# Fitting an antibody Fv to a Rieske domain-containing protein

A lysine stands out on one loop of this Rieske domain-containing protein, offering a positive tip for salt bridges and a long hydrocarbon stem for packing. The binder facing it is an antibody Fv. All structures and binding effects described here come from computer prediction, not from experiment.

Target: MQYEQAQSMSVVYNLGLATRVPLGEGRTFTVGERTVAVFRTRSGALLATQAECPHQRGPLADGLLGGNVLVCPLHGYKFDIKTGLAVGHACGSLKTYTVELSDREEILLRVEDS

Starting design: VH: DVQLQESGPSLVKPSQTLSLTCSVTGDPDSVEYWSWIRKFPGNRLEYMGYVNYEGDTAYNPSLKSRISITRDTSKNQYYLDLNSVTTEDTATYYCANYRGEYWGQGTLVTVSA VL: DIVLTQSPATLSVTPGNSVSLSCRASQSVSENLHWYQQKSHESPRLLIKYASDRLSGIPSRFRGRGRGTRFRLSINSVETEDFGMYFCQQDWDFPFTFGGGTKLEIK

This is the structural model for those sequences.
């Protein structure tokens, strides 16, 4: 289900109930032609990044999220999930996405669409 | 609104250390990363490195141990030190946030005997 | 390092016509490719992030597309204020790198 935004050149996708992403975990979603990893913090906040780590395409949804730091499961590369930049490593950056909860506890993901 | 300004010497002699300051005003995000980028004569841009809000750094390997990026968060200032400069380090130096949304005006640094 | 090759080096266009600028990466950068404009005596200005995401305030005549190794920046109906240098930049792998630029000039 797609939630249209007025004239802003962005599209909001409704990914369903937040319970699809357990607290403290991540899950991968297909969003249009993209694959996105959505995480839910232990406090219930939503965060979203590209699905694959820049280093050898590790599956970020399977990674560990502590505070703002996402740890890729493949080689342990760490990223600041709010900025996408690597922490303590010289590595590429992650694309991040705006994500929030609806009044019905649904995952609303914003994707810029030209 | 966030604004950046580079300051420092415009002329540095070979073998000296080039030191520049980036001053940030406005209300920047507290988790921002700050970068140094330089533009050589002939329009070639080089990403030099960044520092984050915790003091972690990443440096372009082409600069190896010559580069240091540091910060003073109480002043919202970010510093570039480039050791042992040569004439090949002549460039316009910019500070910017990591996403490239805010840039300073740039400062031309000439390395000449 | 990932090399970004921009073509053409110079593109001459009459205002009102449309153009497409090319950026090719030496290896895949996924969507981690950004476009900057730099006019004479100005700092770089970010236009497009992540291949296709236009920044707030950037006119809709600027459109980016691409993924992997081939990217394009289109400018529909070029306006006189659009002349200047255009750079692509990748942040998929460190060090982050820029293309050599395309100069957009009046024909």
């Amino acid at each position: 289900m797609q939630y249209e935004q007025a004239q802003s050149m962005s599209v909001v996708y409704n990914l369903g109930l937040a319970t699809r992403v357990p607290l403290g975990e991540g899950r991968t979603f297909t969003v249009g032609e993209r694959t996105v990893a959505v995480f839910r913090t232990r406090s219930g906040a939503l965060l979203a990044t590209q699905a694959e780590c820049p280093h050898q395409r590790g599956p970020l949804a399977d990674g560990l999220l502590g505070g703002n730091v996402l740890v890729c499961p493949l080689h342990g590369y760490k990223f600041d999930i709010k900025t996408g930049l690597a922490v303590g490593h010289a590595c590429g950056s992650l694309k991040t996405y705006t994500v929030e909860l609806s009044d019905r506890e649904e995952i609303l993901l914003r994707v810029e669409d030209s | 609104d966030v604004q950046l300004q580079e300051s420092g010497p415009s002329l540095v002699k070979p073998s000296q250390t080039l030191s520049l300051t980036c001053s940030v005003t406005g209300d920047p995000d507290s988790v921002e990363y700050w970068s140094w980028i330089r533009k050589f004569p002939g329009n070639r841009l080089e990403y030099m490195g960044y520092v984050n809000y915790e003091g972690d750094t990443a440096y372009n390997p082409s600069l190896k141990s010559r580069i240091s990026i540091t910060r003073d968060t109480s002043k919202n200032q970010y510093y570039l030190d480039l050791n042992s400069v040569t004439t090949e380090d002549t460039a316009t130096y910019y500070c910017a946030n990591y996403r490239g949304e805010y840039w300073g005006q740039g400062t031309l640094v000439t390395v000449s005997a | 390092d990932i090399v970004l090759t921009q073509s053409p080096a110079t593109l001459s266009v009459t205002p009102g016509n449309s153009v497409s600028l090319s950026c090719r990466a030496s290896q895949s950068v996924s969507e981690n490719l950004h476009w900057y404009q730099q006019k004479s005596h100005e700092s770089p200005r970010l236009l497009i992030k992540y291949a296709s995401d236009r920044l707030s305030g950037i006119p809709s005549r600027f459109r980016g597309r691409g993924r992997g190794t081939r990217f394009r920046l289109s400018i529909n109906s070029v306006e006189t204020e659009d002349f200047g240098m255009y750079f692509c930049q990748q942040d998929w792998d460190f060090p982050f790198t820029f293309g050599g630029g395309t100069k957009l000039e009046i024909k």

Binder residues are marked HC or LC for the heavy or light chain, and unmarked residues belong to the target. Numbering runs sequentially along each chain.

At the start, that lysine, K95, pairs with LC E31 and LC D53 and lies against LC Y50, while heavy-chain tyrosines gather around L85. Each design is compared with its parent, the best design so far.

## The CDR3 loops and the lysine patch

Claim: the design with LC W92Y and LC F94K binds about as well as the parent. True or false?

Prediction: False; it binds worse. In the parent, these CDR-L3 rings cover a largely nonpolar surface, LC W92 on P54 and LC F94 on A90 and C91. A smaller ring and a charged side chain may suit it poorly, but the design cannot be placed reliably, so its contacts are unknown. The parent stays.

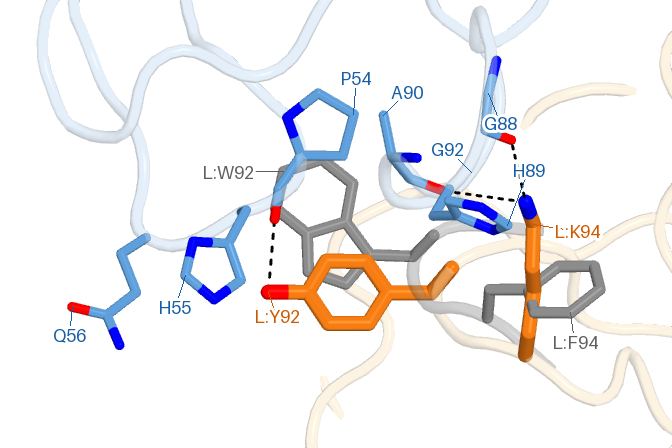
LC W92Y and LC F94K near P54, A90 and G92, with old side chains gray, new ones orange and target residues blue. The close-ups each come from a single predicted structure, whose polar contacts are dashed; some don't hold up in repeat predictions, and the text doesn't count them.

Do HC Y98V and LC D53N improve recognition of the target?

Prediction: No, recognition worsens, and both are dropped. HC Y98 hydrogen-bonds to the T83 backbone and rests against T83 and L85, while LC D53 pairs with K95. The new binding geometry is uncertain, but valine lacks the hydroxyl and asparagine lacks the charge, so either could be responsible.

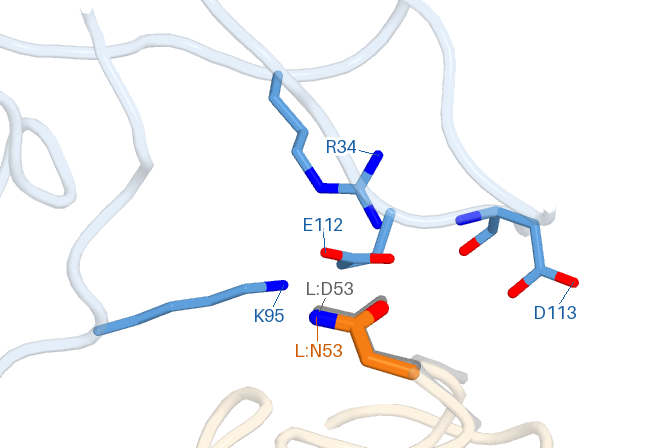
LC D53N with R34, K95, E112 and D113.

Does LC Y50W help or harm binding?

Prediction: It helps, and this design becomes the parent. The CDR-L2 tyrosine hydrogen-bonds to the L94 backbone and touches K95. Tryptophan gives up that bond but lies along S93, L94 and K95. Its broader ring probably repays both the missing bond and a lost contact between LC F94 and C91.

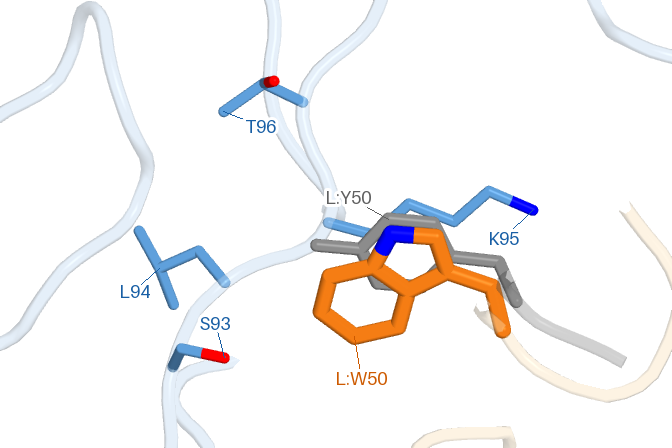
LC Y50W beside S93, L94, K95 and T96.

## Along the loop from L85 to S93

Claim: the HC V31H design and the parent bind about equally. True or false?

Prediction: True, about equally. The CDR-H1 valine only grazes D80, T83 and L85, and histidine only grazes L85. The position seems too peripheral for this replacement to matter, and valine stays.

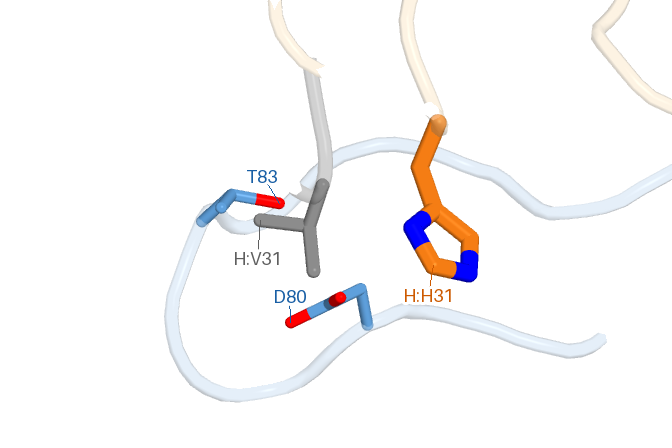
HC V31H near D80 and T83.

Do LC N32K and LC F96W give better recognition of the target?

Prediction: No, recognition is far worse, and neither is kept. In the parent, LC N32 hydrogen-bonds to the S93 backbone and LC F96 sits against C91. Both replacements are larger and might crowd the loop, though no dependable model of the new complex is available to show it.

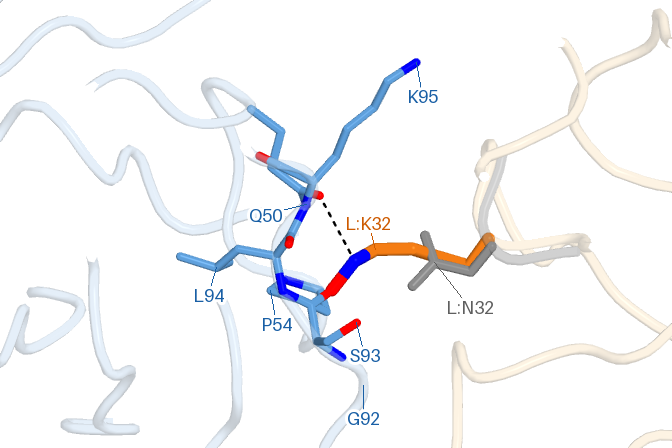
LC N32K with Q50, P54, G92 and S93.

Is pairing HC D56N with LC F96Y a help or a harm to binding?

Prediction: A harm, so the parent stands. HC D56 only brushes V87 and G88, whereas LC F96 meets C91. An added hydroxyl may be unwelcome at that nonpolar contact, but the design's placement is unresolved and the effects cannot be separated.

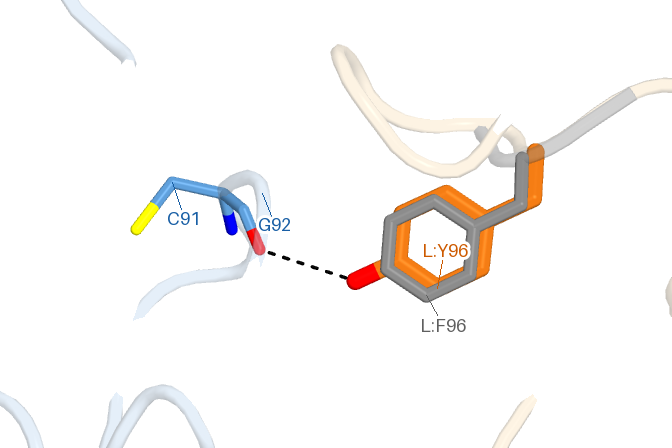
LC F96Y beside C91 and G92.

Claim: the design with HC D56F and LC D53E matches the parent in binding. True or false?

Prediction: False; it binds better, and both replacements carry forward. In CDR-H2, phenylalanine settles against G88 and H89, where aspartate hardly reached the loop. LC E53 preserves the K95 salt bridge and the E112 contact. The new ring packing is a plausible source of the gain, although the longer acid may also contribute.

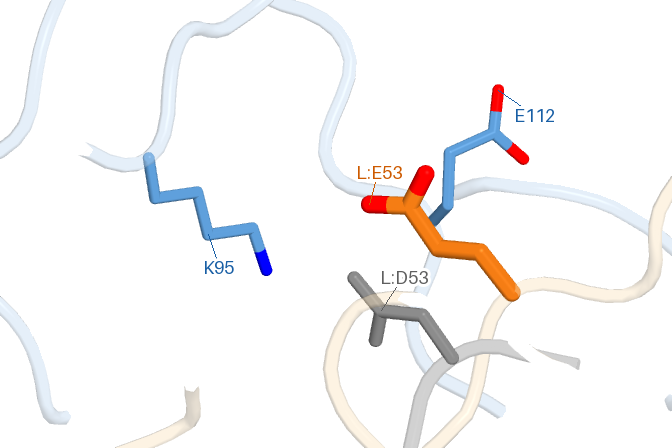
LC D53E with K95 and E112.

## The R57 edge and the aromatic contacts

Do HC R99Q and LC S28D improve recognition of the target?

Prediction: Yes, recognition improves, and both join the parent. In CDR-H3, an arginine that skims T83 becomes a glutamine resting on L85. In CDR-L1, a serine with no lasting contact becomes an aspartate that holds R57 by a salt bridge and a backbone hydrogen bond. LC W92 also gains contact with R57. Either replacement could account for the benefit.

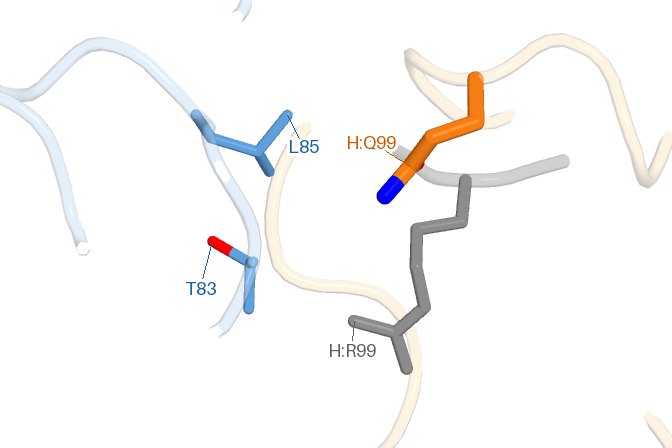
HC R99Q near T83 and L85.

Put plainly, do HC F56M and LC D28E help or harm binding?

Prediction: They harm it greatly and are discarded. Methionine loses the ring's packing on G88, H89 and A90, and glutamate loses the hold on R57. Neither finds a stable new partner, which suggests that preserving nonpolar character and charge is not enough when shape and length change.

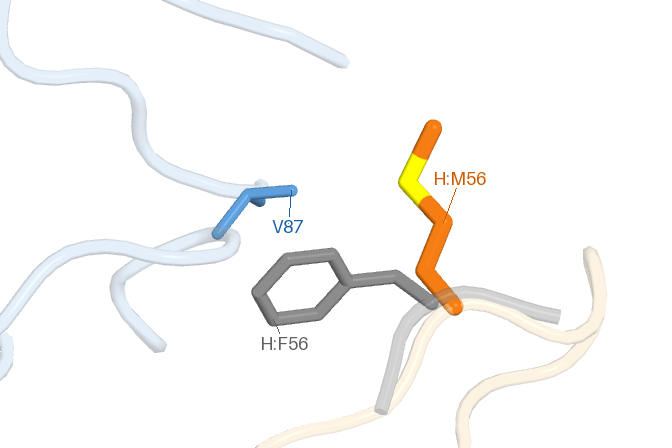
HC F56M near V87, with the old binder laid onto the new pose.

Claim: the LC W50Y design binds about as well as the parent. True or false?

Prediction: False; it binds far worse, so tryptophan stays. Tyrosine keeps only the K95 contact from the stretch of S93, L94 and K95 that tryptophan covers. This lone replacement isolates the position and supports the idea that ring area matters here.

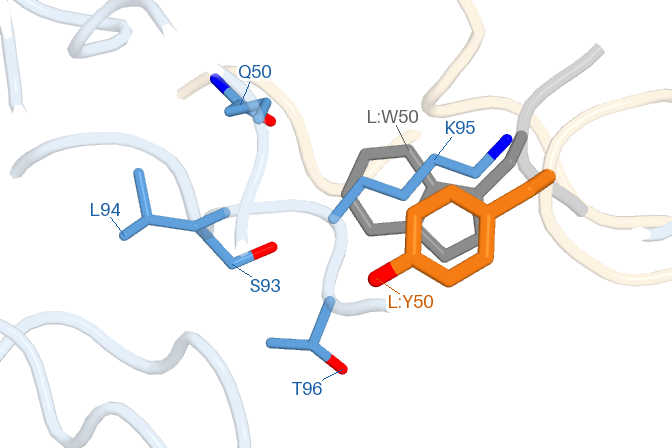
LC W50Y with Q50, S93, L94 and K95.

Do LC D28R and LC F96M confer better recognition of the target?

Prediction: Yes, recognition improves, making this the parent. Arginine forms a salt bridge with E52 in place of aspartate's bonds to R57, whose like charge remains close. Methionine makes no persistent contact where phenylalanine brushed C91 and G92.

Elsewhere, framework residue LC R63 gains packing and a hydrogen bond to the backbone at S114, and LC F94 regains C91. HC Y98 loses a hydrogen bond to S93, and LC W92 leaves R57. These mixed changes point to no single cause.

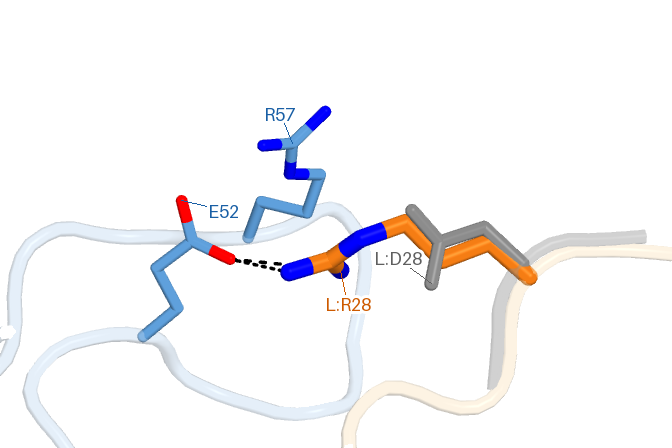
LC D28R with E52 and R57.

Do HC E54D and LC R28D together help or harm binding?

Prediction: Neither, really, and the parent is retained. Either acid at HC 54 merely skims V87. LC D28 trades the E52 bridge for its earlier bonds to R57, while HC Y98 regains S93 and LC W92 regains R57. This edge appears to accept either charge, hinting that LC F96M had a part in the previous gain.

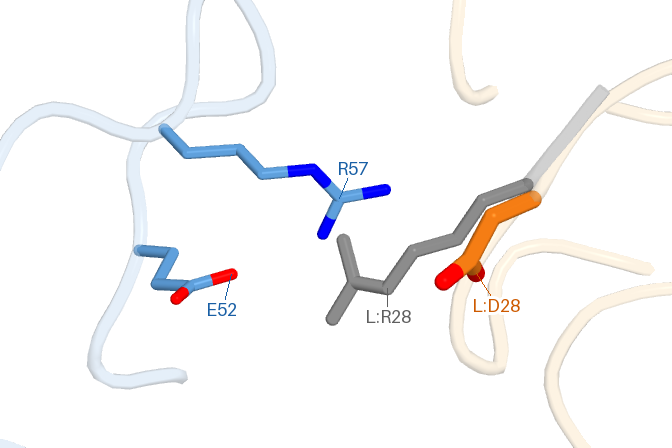
LC R28D with E52 and R57.

## The heavy-chain rim and the lysine patch

Claim: the design with HC E54D and LC W50Y binds about the same as the parent. True or false?

Prediction: False; it binds worse and is set aside. The shorter acid loses a faint touch on V87. Tyrosine contacts L94 and K95 and hydrogen-bonds to the L94 backbone, but no longer covers S93. Given its earlier effect alone, the smaller ring is the likelier cause.

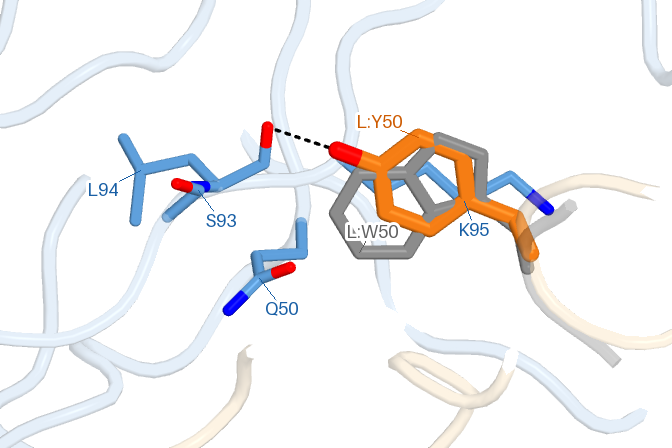
LC W50Y beside Q50, S93, L94 and K95.

Do HC S30A and LC W50Y improve recognition of the target?

Prediction: No, recognition worsens sharply, and the parent stays. Neither serine nor alanine at HC 30 holds a target contact. Tyrosine bonds to the L94 backbone and touches K95 but lacks tryptophan's packing on S93 and L94. The bond again seems a poor substitute, though an indirect effect of alanine remains possible.

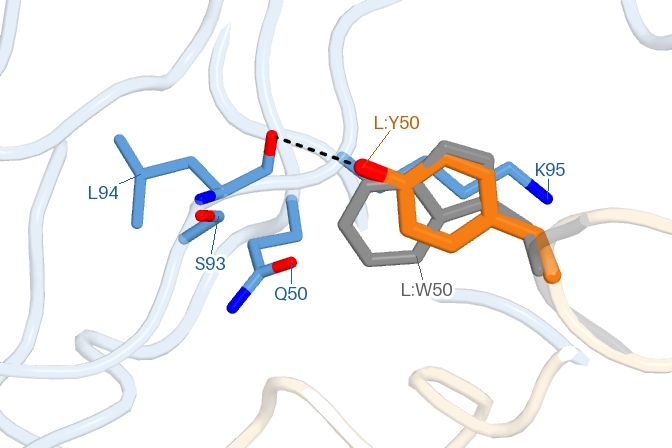
LC W50Y near Q50, S93, L94 and K95.

Are HC F56D and LC W50E a help or a harm to binding?

Prediction: A severe harm, and neither is kept. The parent's rings cover G88 and H89 on one side and S93 through K95 on the other. Acids probably cannot replace that packing, even with K95 nearby, but the new arrangement is too uncertain to assign contacts.

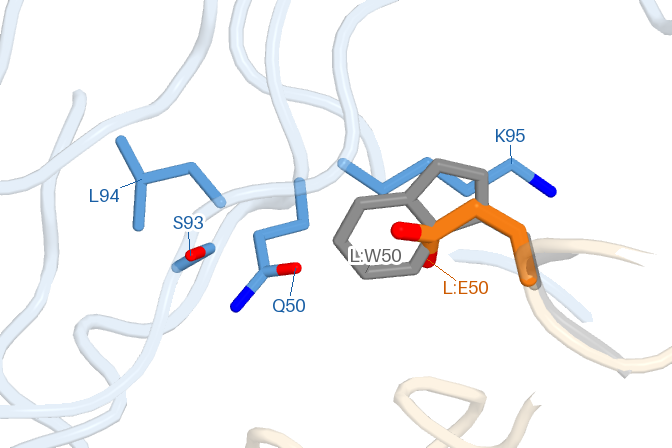
LC W50E near S93, L94 and K95, with the variant laid onto the parent's pose.

## The whole interface

The best design overall carries HC D56F, HC R99Q, LC S28R, LC Y50W, LC D53E and LC F96M. It is predicted to bind far better than the start, and its interface is modelled with confidence.

Final design: VH: DVQLQESGPSLVKPSQTLSLTCSVTGDPDSVEYWSWIRKFPGNRLEYMGYVNYEGFTAYNPSLKSRISITRDTSKNQYYLDLNSVTTEDTATYYCANYQGEYWGQGTLVTVSA VL: DIVLTQSPATLSVTPGNSVSLSCRASQRVSENLHWYQQKSHESPRLLIKWASERLSGIPSRFRGRGRGTRFRLSINSVETEDFGMYFCQQDWDFPMTFGGGTKLEIK

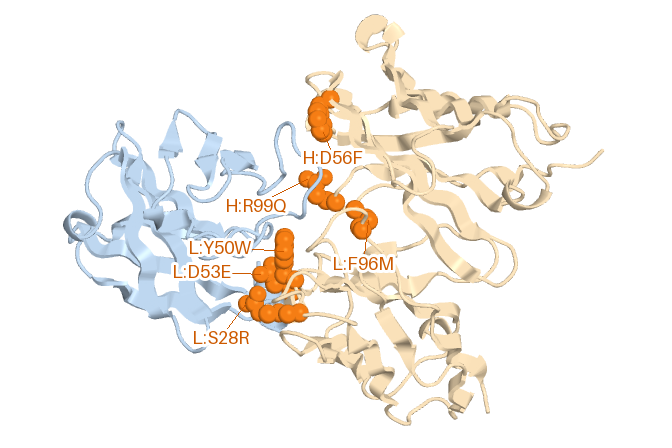
The final complex, with the target pale blue, the binder pale orange and side chains that differ from the start as orange spheres.

What does this target want from a binder?

The predictions most clearly favor tryptophan at LC 50, spread along S93, L94 and K95. Around it, the best design keeps acids at LC 31 and LC 53 for K95, and LC N32 and LC D91 for hydrogen bonds to S93. On evidence from paired replacements, the predictions also favor phenylalanine at HC 56 against G88 and H89, tyrosine at HC 98 and glutamine at HC 99 against L85, and the rings of LC W92 and LC F94 over P54, A90 and C91. LC 28 can use aspartate to reach R57 or arginine to reach E52, and LC 96 accepts methionine.

The clearest thing to avoid is tyrosine at LC 50. The predictions also disfavor combinations that replace packing rings with charged or small side chains, put lysine at LC 32, enlarge the ring at LC 96, neutralize LC 53, or join methionine at HC 56 with glutamate at LC 28.